The target is the toxin-antitoxin biofilm protein TabA, from Eubacteriales.

Target sequence: MIFDKTSNLNLYASLIPHLDEILEFARTASQKPVGTYPYPGGRIMIQEGETSPLTEKDFESHKNYLDLQWILNGKEVMEYANVHDLTETVPYDPEKDIQFWKGTGCLMEVPADTFYLVYPEDAHKPCCHMNEKTAYRKIVVKIPV

Starting minibinder sequence: GKRMKFYVYFNPDDDDDDENEQEYILGVETKNPRVERRVKALYKEYKRTGDPRLVRRIKRIAKADPKDTKVSLHPYT

In silico complex, binder last:
């Protein structure tokens, strides 16, 4: 998995198809409503919400997509672990392309202008907080494997 | 008894265009087989019809059994 500043996204251009179109979308994303938008590589979502306690969520993973998550405003805590270090809690759902796991991972604070990119083996627990609920606005890009 | 954990995926109903709404995950964990059966039946009907009243009914059923049923609500990312 990758965790870095969005100003460094071009270092990963060989891993992210159509990155230029994602960057162009992001330039005005703060003014776009919550929703799903097309781009040449697939779909870009704009999401907002409030975080949940770490203890209320399972780790999730996806088999058919990489997730690029880019925090525009606010912050979240994301917990990361490789799926091989976790225990399955809910079997893979092919309709939703999602599987759920329990265990312990590494906690990462993800403020504005920060992104993470997770591969199918990168289980992640997004949109969490450790102590206080926080608000966030983010871009989520589903990149086909 | 054994705890069953499953998820209901839905878009909130509102006054405007639903295709711009964030999809959510309602997590249901229950020891009560009646809650499991009722929620799964309503979710199957929701998937077929898209009727948001069915999701509201699922929430009511799960929350009415707090001793044996836990509920969570998260955005689908």
């Amino acid at each position: 998995m990758i965790f870095d500043k969005t100003s460094n996204l071009n270092l990963y251009a060989s891993l992210i198809p159509h990155l230029d179109e994602i960057l162009e979308f992001a330039r005005t994303a703060s003014q776009k409503p919550v929703g799903t938008y097309p781009y040449p590589g697939g779909r870009i979502m704009i999401q907002e919400g409030e975080t949940s306690p770490l203890t209320e969520k399972d780790f999730e993973s996806h088999k058919n997509y990489l997730d690029l998550q880019w925090i525009l405003n606010g912050k979240e805590v994301m917990e990361y672990a490789n799926v091989h270090d976790l225990t399955e809690t809910v079997p893979y759902d092919p309709e939703k392309d999602i599987q759920f796991w329990k265990g312990t991972g590494c906690l990462m604070e993800v403020p504005a202008d920060t992104f993470y990119l997770v591969y199918p083996e990168d289980a992640h627990k997004p949109c969490c907080h450790m102590n206080e609920k926080t608000a966030y606005r983010k871009i989520v890009v589903k990149i086909p494997v | 008894g054994k705890r069953m954990k499953f998820y209901v995926y839905f878009n909130p109903d509102d006054d405007d265009d639903d295709e711009n709404e964030q999809e959510y995950i309602l997590g249901v964990e229950t020891k009560n087989p009646r809650v499991e059966r009722r929620v799964k039946a309503l979710y199957k009907e929701y998937k077929r019809t898209g009727d948001p009243r069915l999701v509201r009914r699922i929430k009511r059923i799960a929350k009415a059994d707090p001793k044996d049923t836990k509920v969570s609500l998260h955005p689908y990312t």

All structures and binding outcomes here are computed predictions, and none has been measured in an experiment.

The first variant is H74→E/Y76→W. Binder H74, on strand 3, hydrogen-bonds to target S52 and the E56 backbone and lies against E56 and K57. Y76, in the C-terminal tail, rests on target K96 and I98 and makes backbone-mediated hydrogen bonds with Q47 and K96. Here is what the pair does: it leaves predicted affinity about the same as the baseline, the best design so far, and is dropped.

E74 keeps only the K57 contact and brings a negative charge near target E60. W76 retains K96 and the Q47 bond, while binder T77 reaches target V140. The lost bonds seem either dispensable or offset.

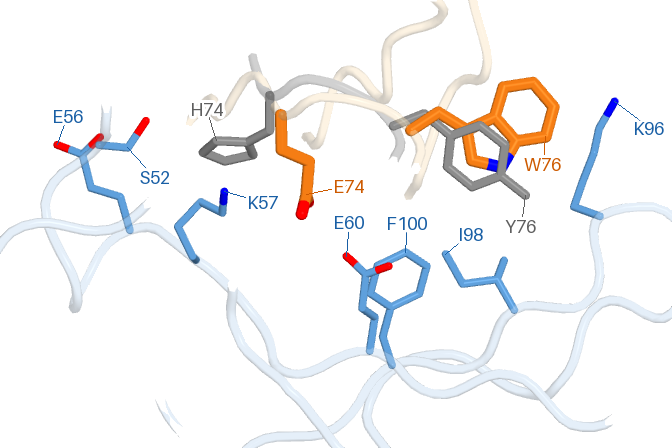
H74→E/Y76→W near target S52, E56, K57, E60, K96 and I98, with old side chains gray, new ones orange and target residues blue. These views use one predicted model apiece and draw its polar contacts as dashes; some don't hold up in repeat predictions, and the text doesn't count them.

T77→N changes the binder's terminal residue, which hydrogen-bonds to target E60 and, through its backbone, to K142. This variant is predicted to bind much like the baseline, so threonine stays. N77 keeps the K142 bond, trades E60 for Q47 and touches V140. Binder S72 and P75 settle against target E56 and Q47 respectively, but Y76 loses its bond to Q47. It looks like an even exchange of polar partners.

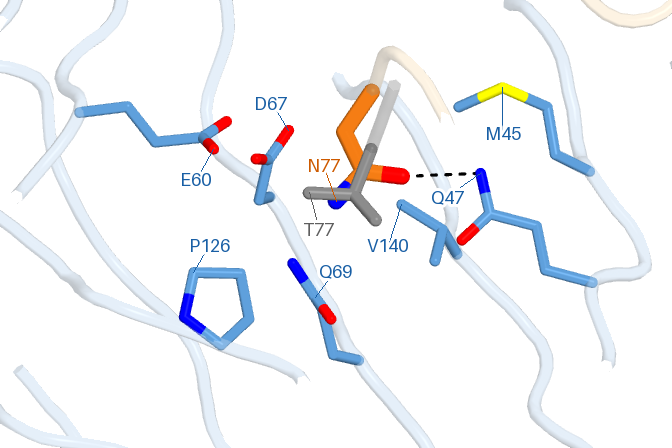
T77→N, with target Q47, E60, Q69 and V140 among the residues drawn.

Y7→F/S72→R alters a strand 1 tyrosine lying on target V90 and F100, and a strand 3 serine that only grazes target E56. Set against the baseline, its computed binding is essentially indistinguishable, and neither edit is kept. F7 covers the same hydrophobic residues, suggesting that this contact needs no hydroxyl. R72 leans on E56 without forming the salt bridge their charges might allow.

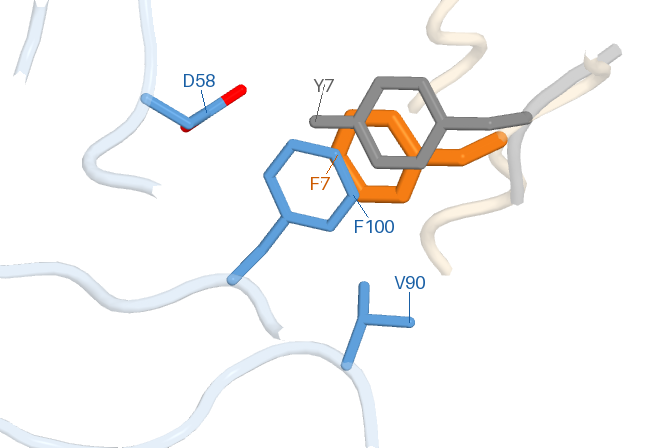
Y7→F beside target D58, V90 and F100.

Y9→F/D68→N pairs an edit on strand 1, where Y9 touches target K96, with one at a loop position that has no lasting target contact. The variant gains predicted affinity and becomes the baseline, with both edits carried forward.

F9 now meets target I98 and F100 as well as K96, and binder T77 gains a hydrogen bond to target Q69. N68 remains out of contact. Removing the hydroxyl may let the ring sit better on this nonpolar patch, but removing a negative charge at 68 could also matter, and the paired edits cannot be credited separately.

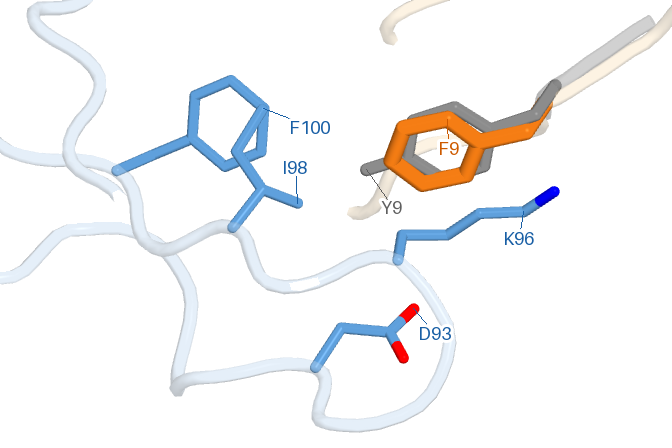
Y9→F among target D93, K96, I98 and F100.

E19→D shortens a binder loop residue whose backbone hydrogen-bonds to the backbone of target T36. The edit leaves modelled affinity about where it was and is not adopted. D19 makes the same bond, which fits an interaction that does not involve the side chain.

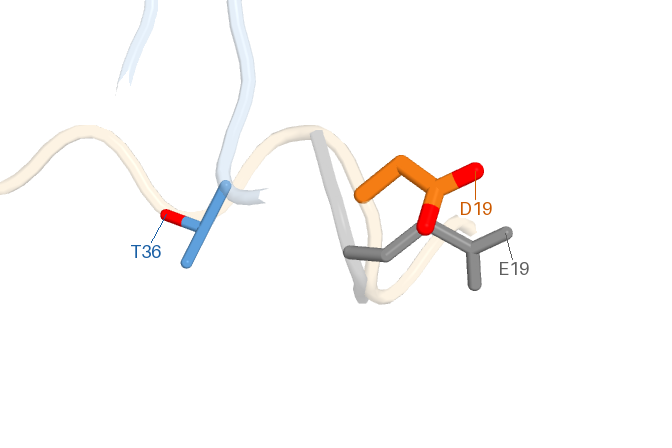
E19→D next to target T36.

E19→P puts a proline at that same backbone contact with target T36. The binder is expected to hold the target about as tightly as the baseline does, and E19 remains. Proline restricts the backbone and has no amide hydrogen to donate, and P19 makes no persistent contact. The T36 bond therefore seems to contribute little.

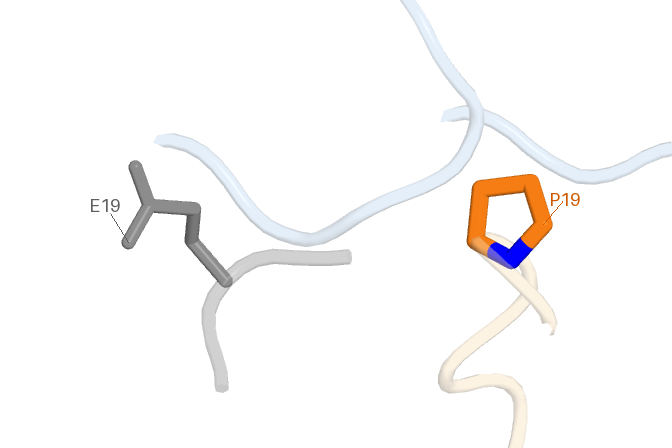
E19→P, with the old binder overlaid on the new pose and no target residue near enough to draw.

F9→Q replaces the binder ring lying on target K96, I98 and F100 with a polar amide. Compared with the baseline, predicted binding is much the same, so F9 stays.

Q9 no longer engages the target, and binder Y7 loses V90, F100 and a hydrogen bond it had been making to D58. Instead, binder R3 forms a salt bridge with target D58 and touches T89, while binder K5 moves onto F100. Strand 1 appears to shift so that residues earlier in the chain take over, which may explain why the ring can be spared.

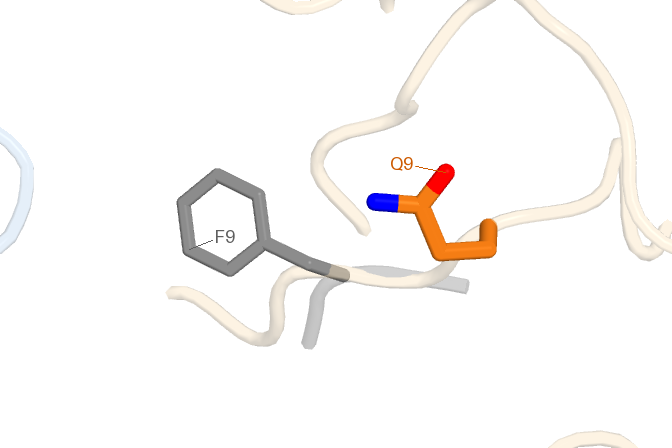
F9→Q, with the old binder superimposed on the new pose and no target residue within drawing range.

Y7→G removes the binder side chain that hydrogen-bonds to target D58 and covers V90 and F100. The variant roughly keeps its predicted affinity and is set aside. G7 only brushes target K96, and binder F9 comes away from K96, I98 and F100. Again R3 takes up target D58 and T89, and K5 lies on F100. Losing either ring thus leads to a similar alternative arrangement, so these ties probably reflect compensation and say little about each ring's value in the original pose.

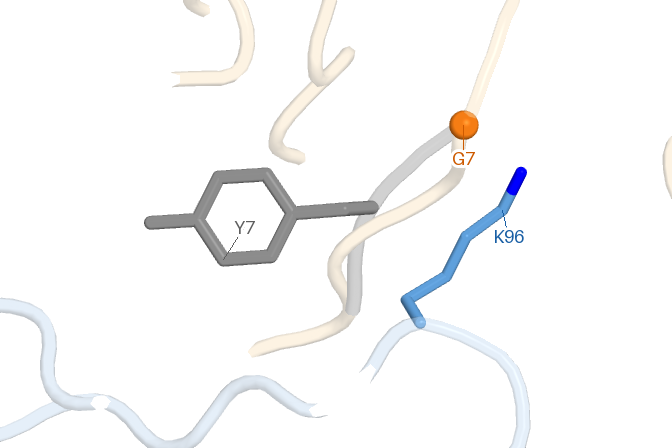
Y7→G near target K96, with the old binder laid over the new pose.

E21→Y places an aromatic residue in the binder loop, where the glutamate skims target T36. The effect on computed affinity is negligible, and the edit is discarded. Y21 finds no stable partner, so its added surface apparently goes unused.

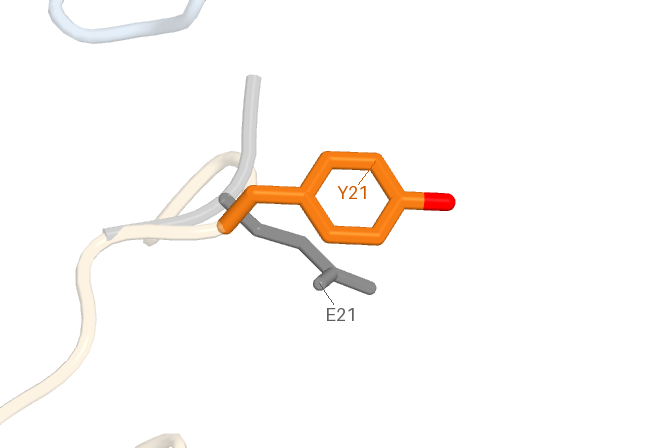
E21→Y, with no target residue close enough to show.

N20→G strips the side chain from a binder loop residue resting against target G35. Predicted binding stays level with the baseline, which keeps N20. The glycine makes only glancing contact with target V34 and G35, suggesting that the asparagine's contact is worth little.

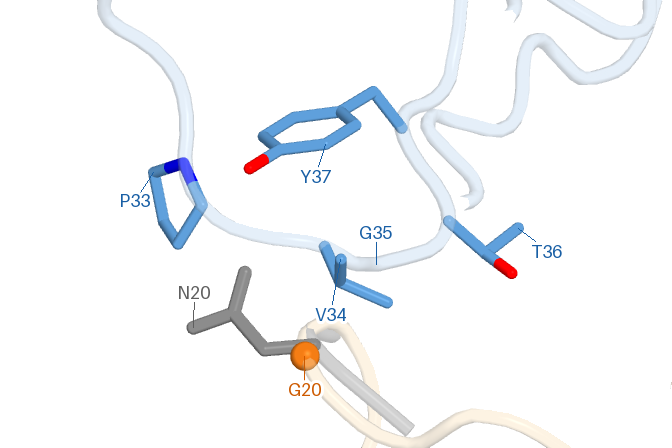
N20→G alongside target P33, V34, G35, T36 and Y37.

E23→D shortens the binder loop residue that forms a salt bridge with target K96. Against the baseline, modelled binding shows no clear difference, and E23 is retained. D23 keeps the charge but loses the bridge, presumably for lack of reach. Meanwhile binder Q22 gains a hydrogen bond to the target E48 backbone, P75 meets C127, and Y76 rests on K96. These gains may cover the loss, or the bridge may be weak to begin with.

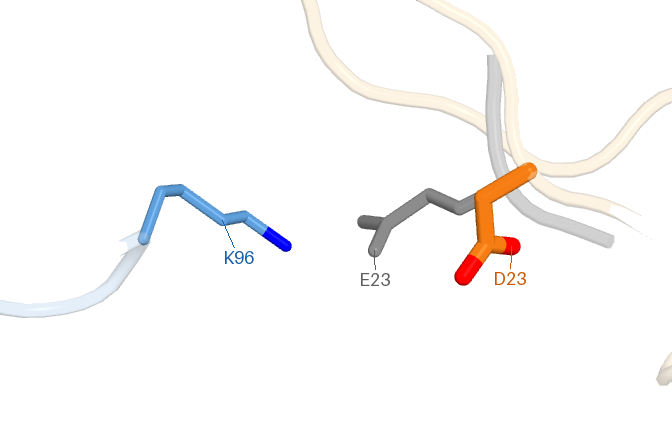
E23→D and target K96.

I25→M changes a strand 2 residue that only just reaches target I98 and F100. The variant gains a great deal of predicted affinity and becomes the new baseline.

M25 sits against target F100. Methionine is longer than isoleucine, unbranched and flexible, so it plausibly closes a gap to the aromatic ring. Elsewhere, binder Q22 and H74 gain hydrogen bonds to the backbones of target E48 and E56 respectively, and K47, on the binder's helix 1, forms a salt bridge with target E95. The gain belongs to this single edit, though it may work partly by seating the whole binder better.

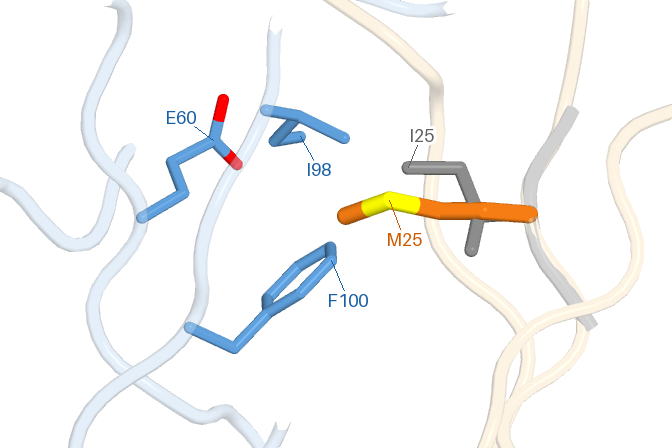
I25→M with target E60, I98 and F100.

F10→Y/G27→S adds a hydroxyl on strand 1 and a small polar side chain on strand 2, at binder positions that do not engage the target. Together they leave predicted affinity about unchanged, and neither is carried forward. Y10 and S27 also stay clear of the target, consistent with modest edits outside the interface.

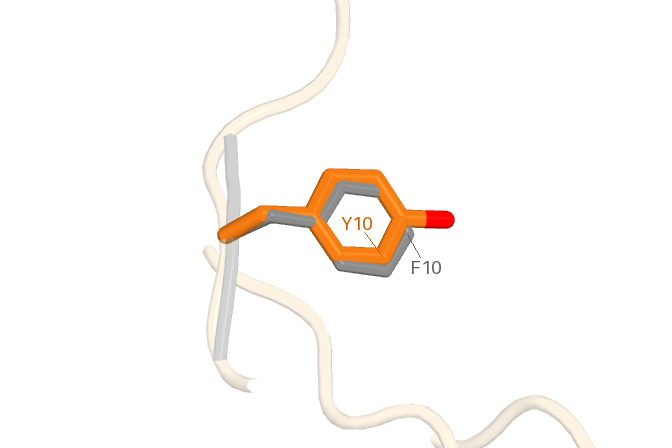
F10→Y, with no target residue near enough to appear.

E19→G returns to the binder loop, where E19 in the present baseline only brushes target G35. This variant is computed to bind about as well as the baseline and is not kept. G19 has no lasting contact. With aspartate, proline and glycine all tolerated, position 19 seems to ask little of its side chain.

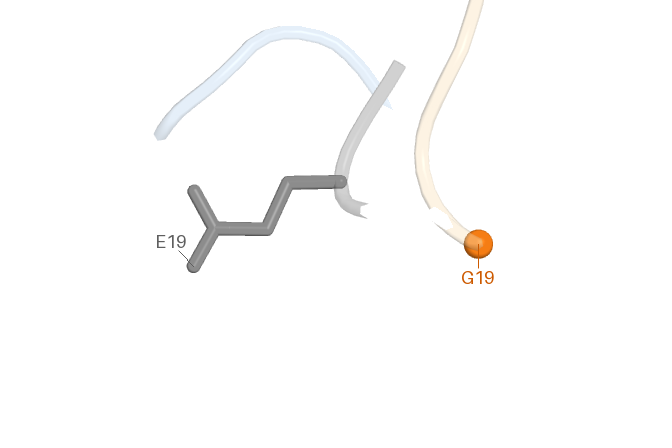
E19→G, with the old binder overlaid on the new pose and no target residue in range.

Q22→A/L73→E edits a binder loop and strand 3. Q22 lies against target V34 and Q47 and hydrogen-bonds to the E48 backbone, while L73 grazes target S52. Set against the baseline, its predicted binding is plainly weaker, and both edits are rejected.

Neither A22 nor E73 holds a contact. The binder also loses the K47 bridge to target E95, the P75 contact with C127 and the T77 bond to Q69. Alanine cannot replace glutamine's reach or its hydrogen-bonding amide, and a charge in place of leucine may unsettle strand 3 and the tail. Either edit, or both, could be responsible.

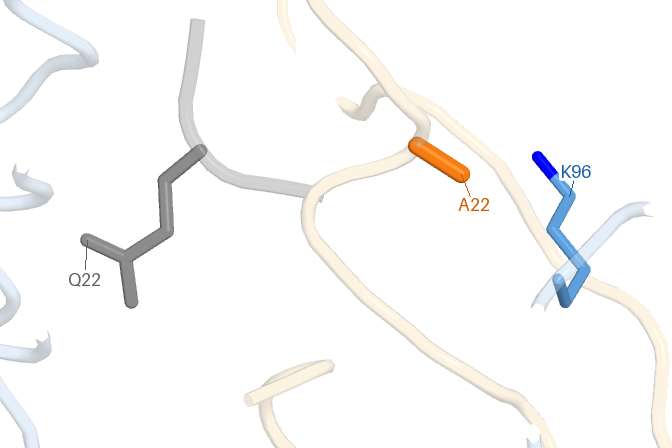
Q22→A, with the old binder superimposed on the new pose and target K96 drawn.

K44→E reverses a charge on the binder's helix 1, at a position with no regular target contact. The variant keeps about the same expected affinity, so K44 stays. E44 makes no contact either, and the charge here probably matters little to the interface.

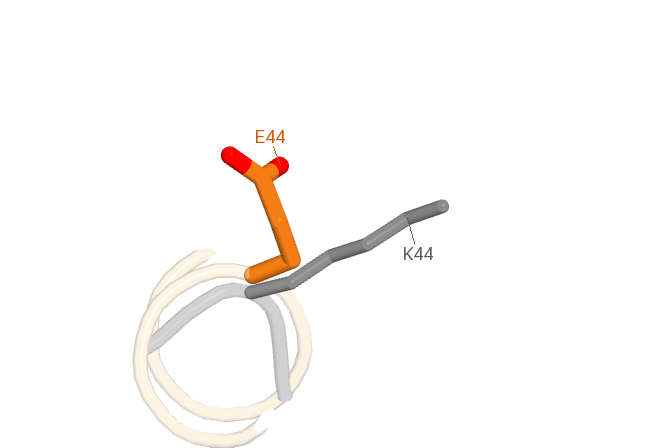
K44→E, with no target residue close enough to be included.

E29→D/S72→M shortens a strand 2 residue that is out of contact with the target and lengthens the serine that skims target E56. The pair makes no appreciable difference to predicted affinity and is left out. D29 remains out of contact, and M72 still only skims E56. As with the earlier arginine, extra length at 72 seems to offer little beside this acidic residue.

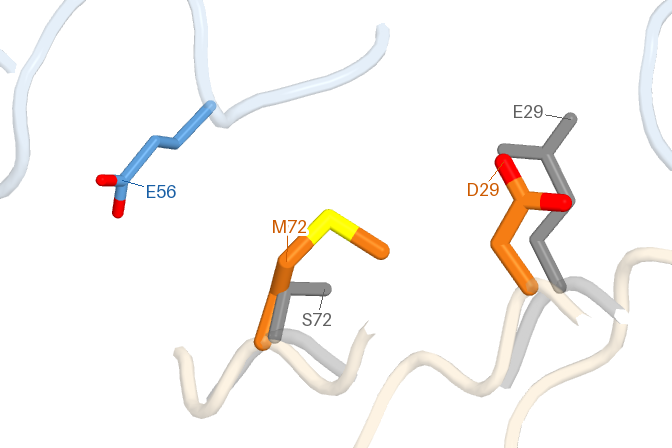
E29→D/S72→M, with target E56 drawn.

The best design overall carries Y9→F/I25→M/D68→N. It is predicted to bind far better than the starting design, with a confidently modelled interface.

Final sequence: GKRMKFYVFFNPDDDDDDENEQEYMLGVETKNPRVERRVKALYKEYKRTGDPRLVRRIKRIAKADPKNTKVSLHPYT

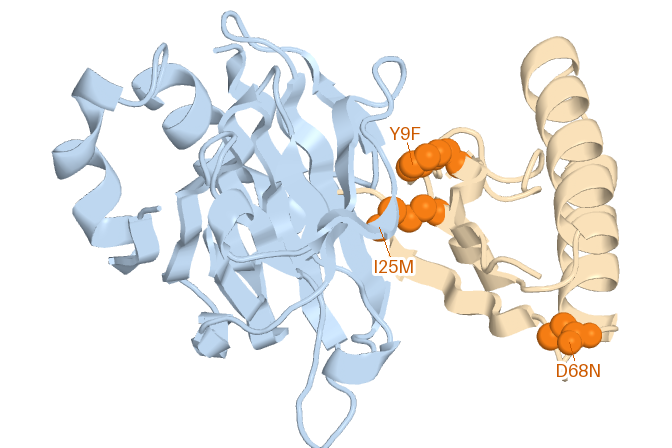
The whole final complex, with the target pale blue, the binder pale orange and side chains that differ from the start shown as orange spheres.

The predictions favor, above all, close nonpolar coverage of target F100 and its neighbours V90 and I98. Methionine at binder position 25 has the clearest support. Aromatic rings at 7 and 9 complete that coverage, although strand 1 can apparently rearrange when either is removed. Around this patch, the modelled charges are complementary: binder K5 pairs with target D58, E23 with K96, and K47 with E95. Position 23 seems to need glutamate's length for its bridge, though the bridge itself appears expendable.

The rest of the predicted interface rests on binder Q22, whose long polar side chain meets target V34, Q47 and the E48 backbone, and on the C-terminal segment. There H74 hydrogen-bonds to target S52 and E56, P75 touches C127, Y76 lies on K96 and I98, and T77 bonds to Q69 and K142. Positions 74, 76 and 77 tolerated the substitutions tried on the starting design, but without benefit.

The combination to avoid is truncating Q22 while making L73 acidic, and the predictions favor keeping both until they are tested apart. They offer little reward for the edits tried at loop positions 19 to 21, for added bulk at 72, or for changes at 10, 27, 29 and 44, which make no contact with the target.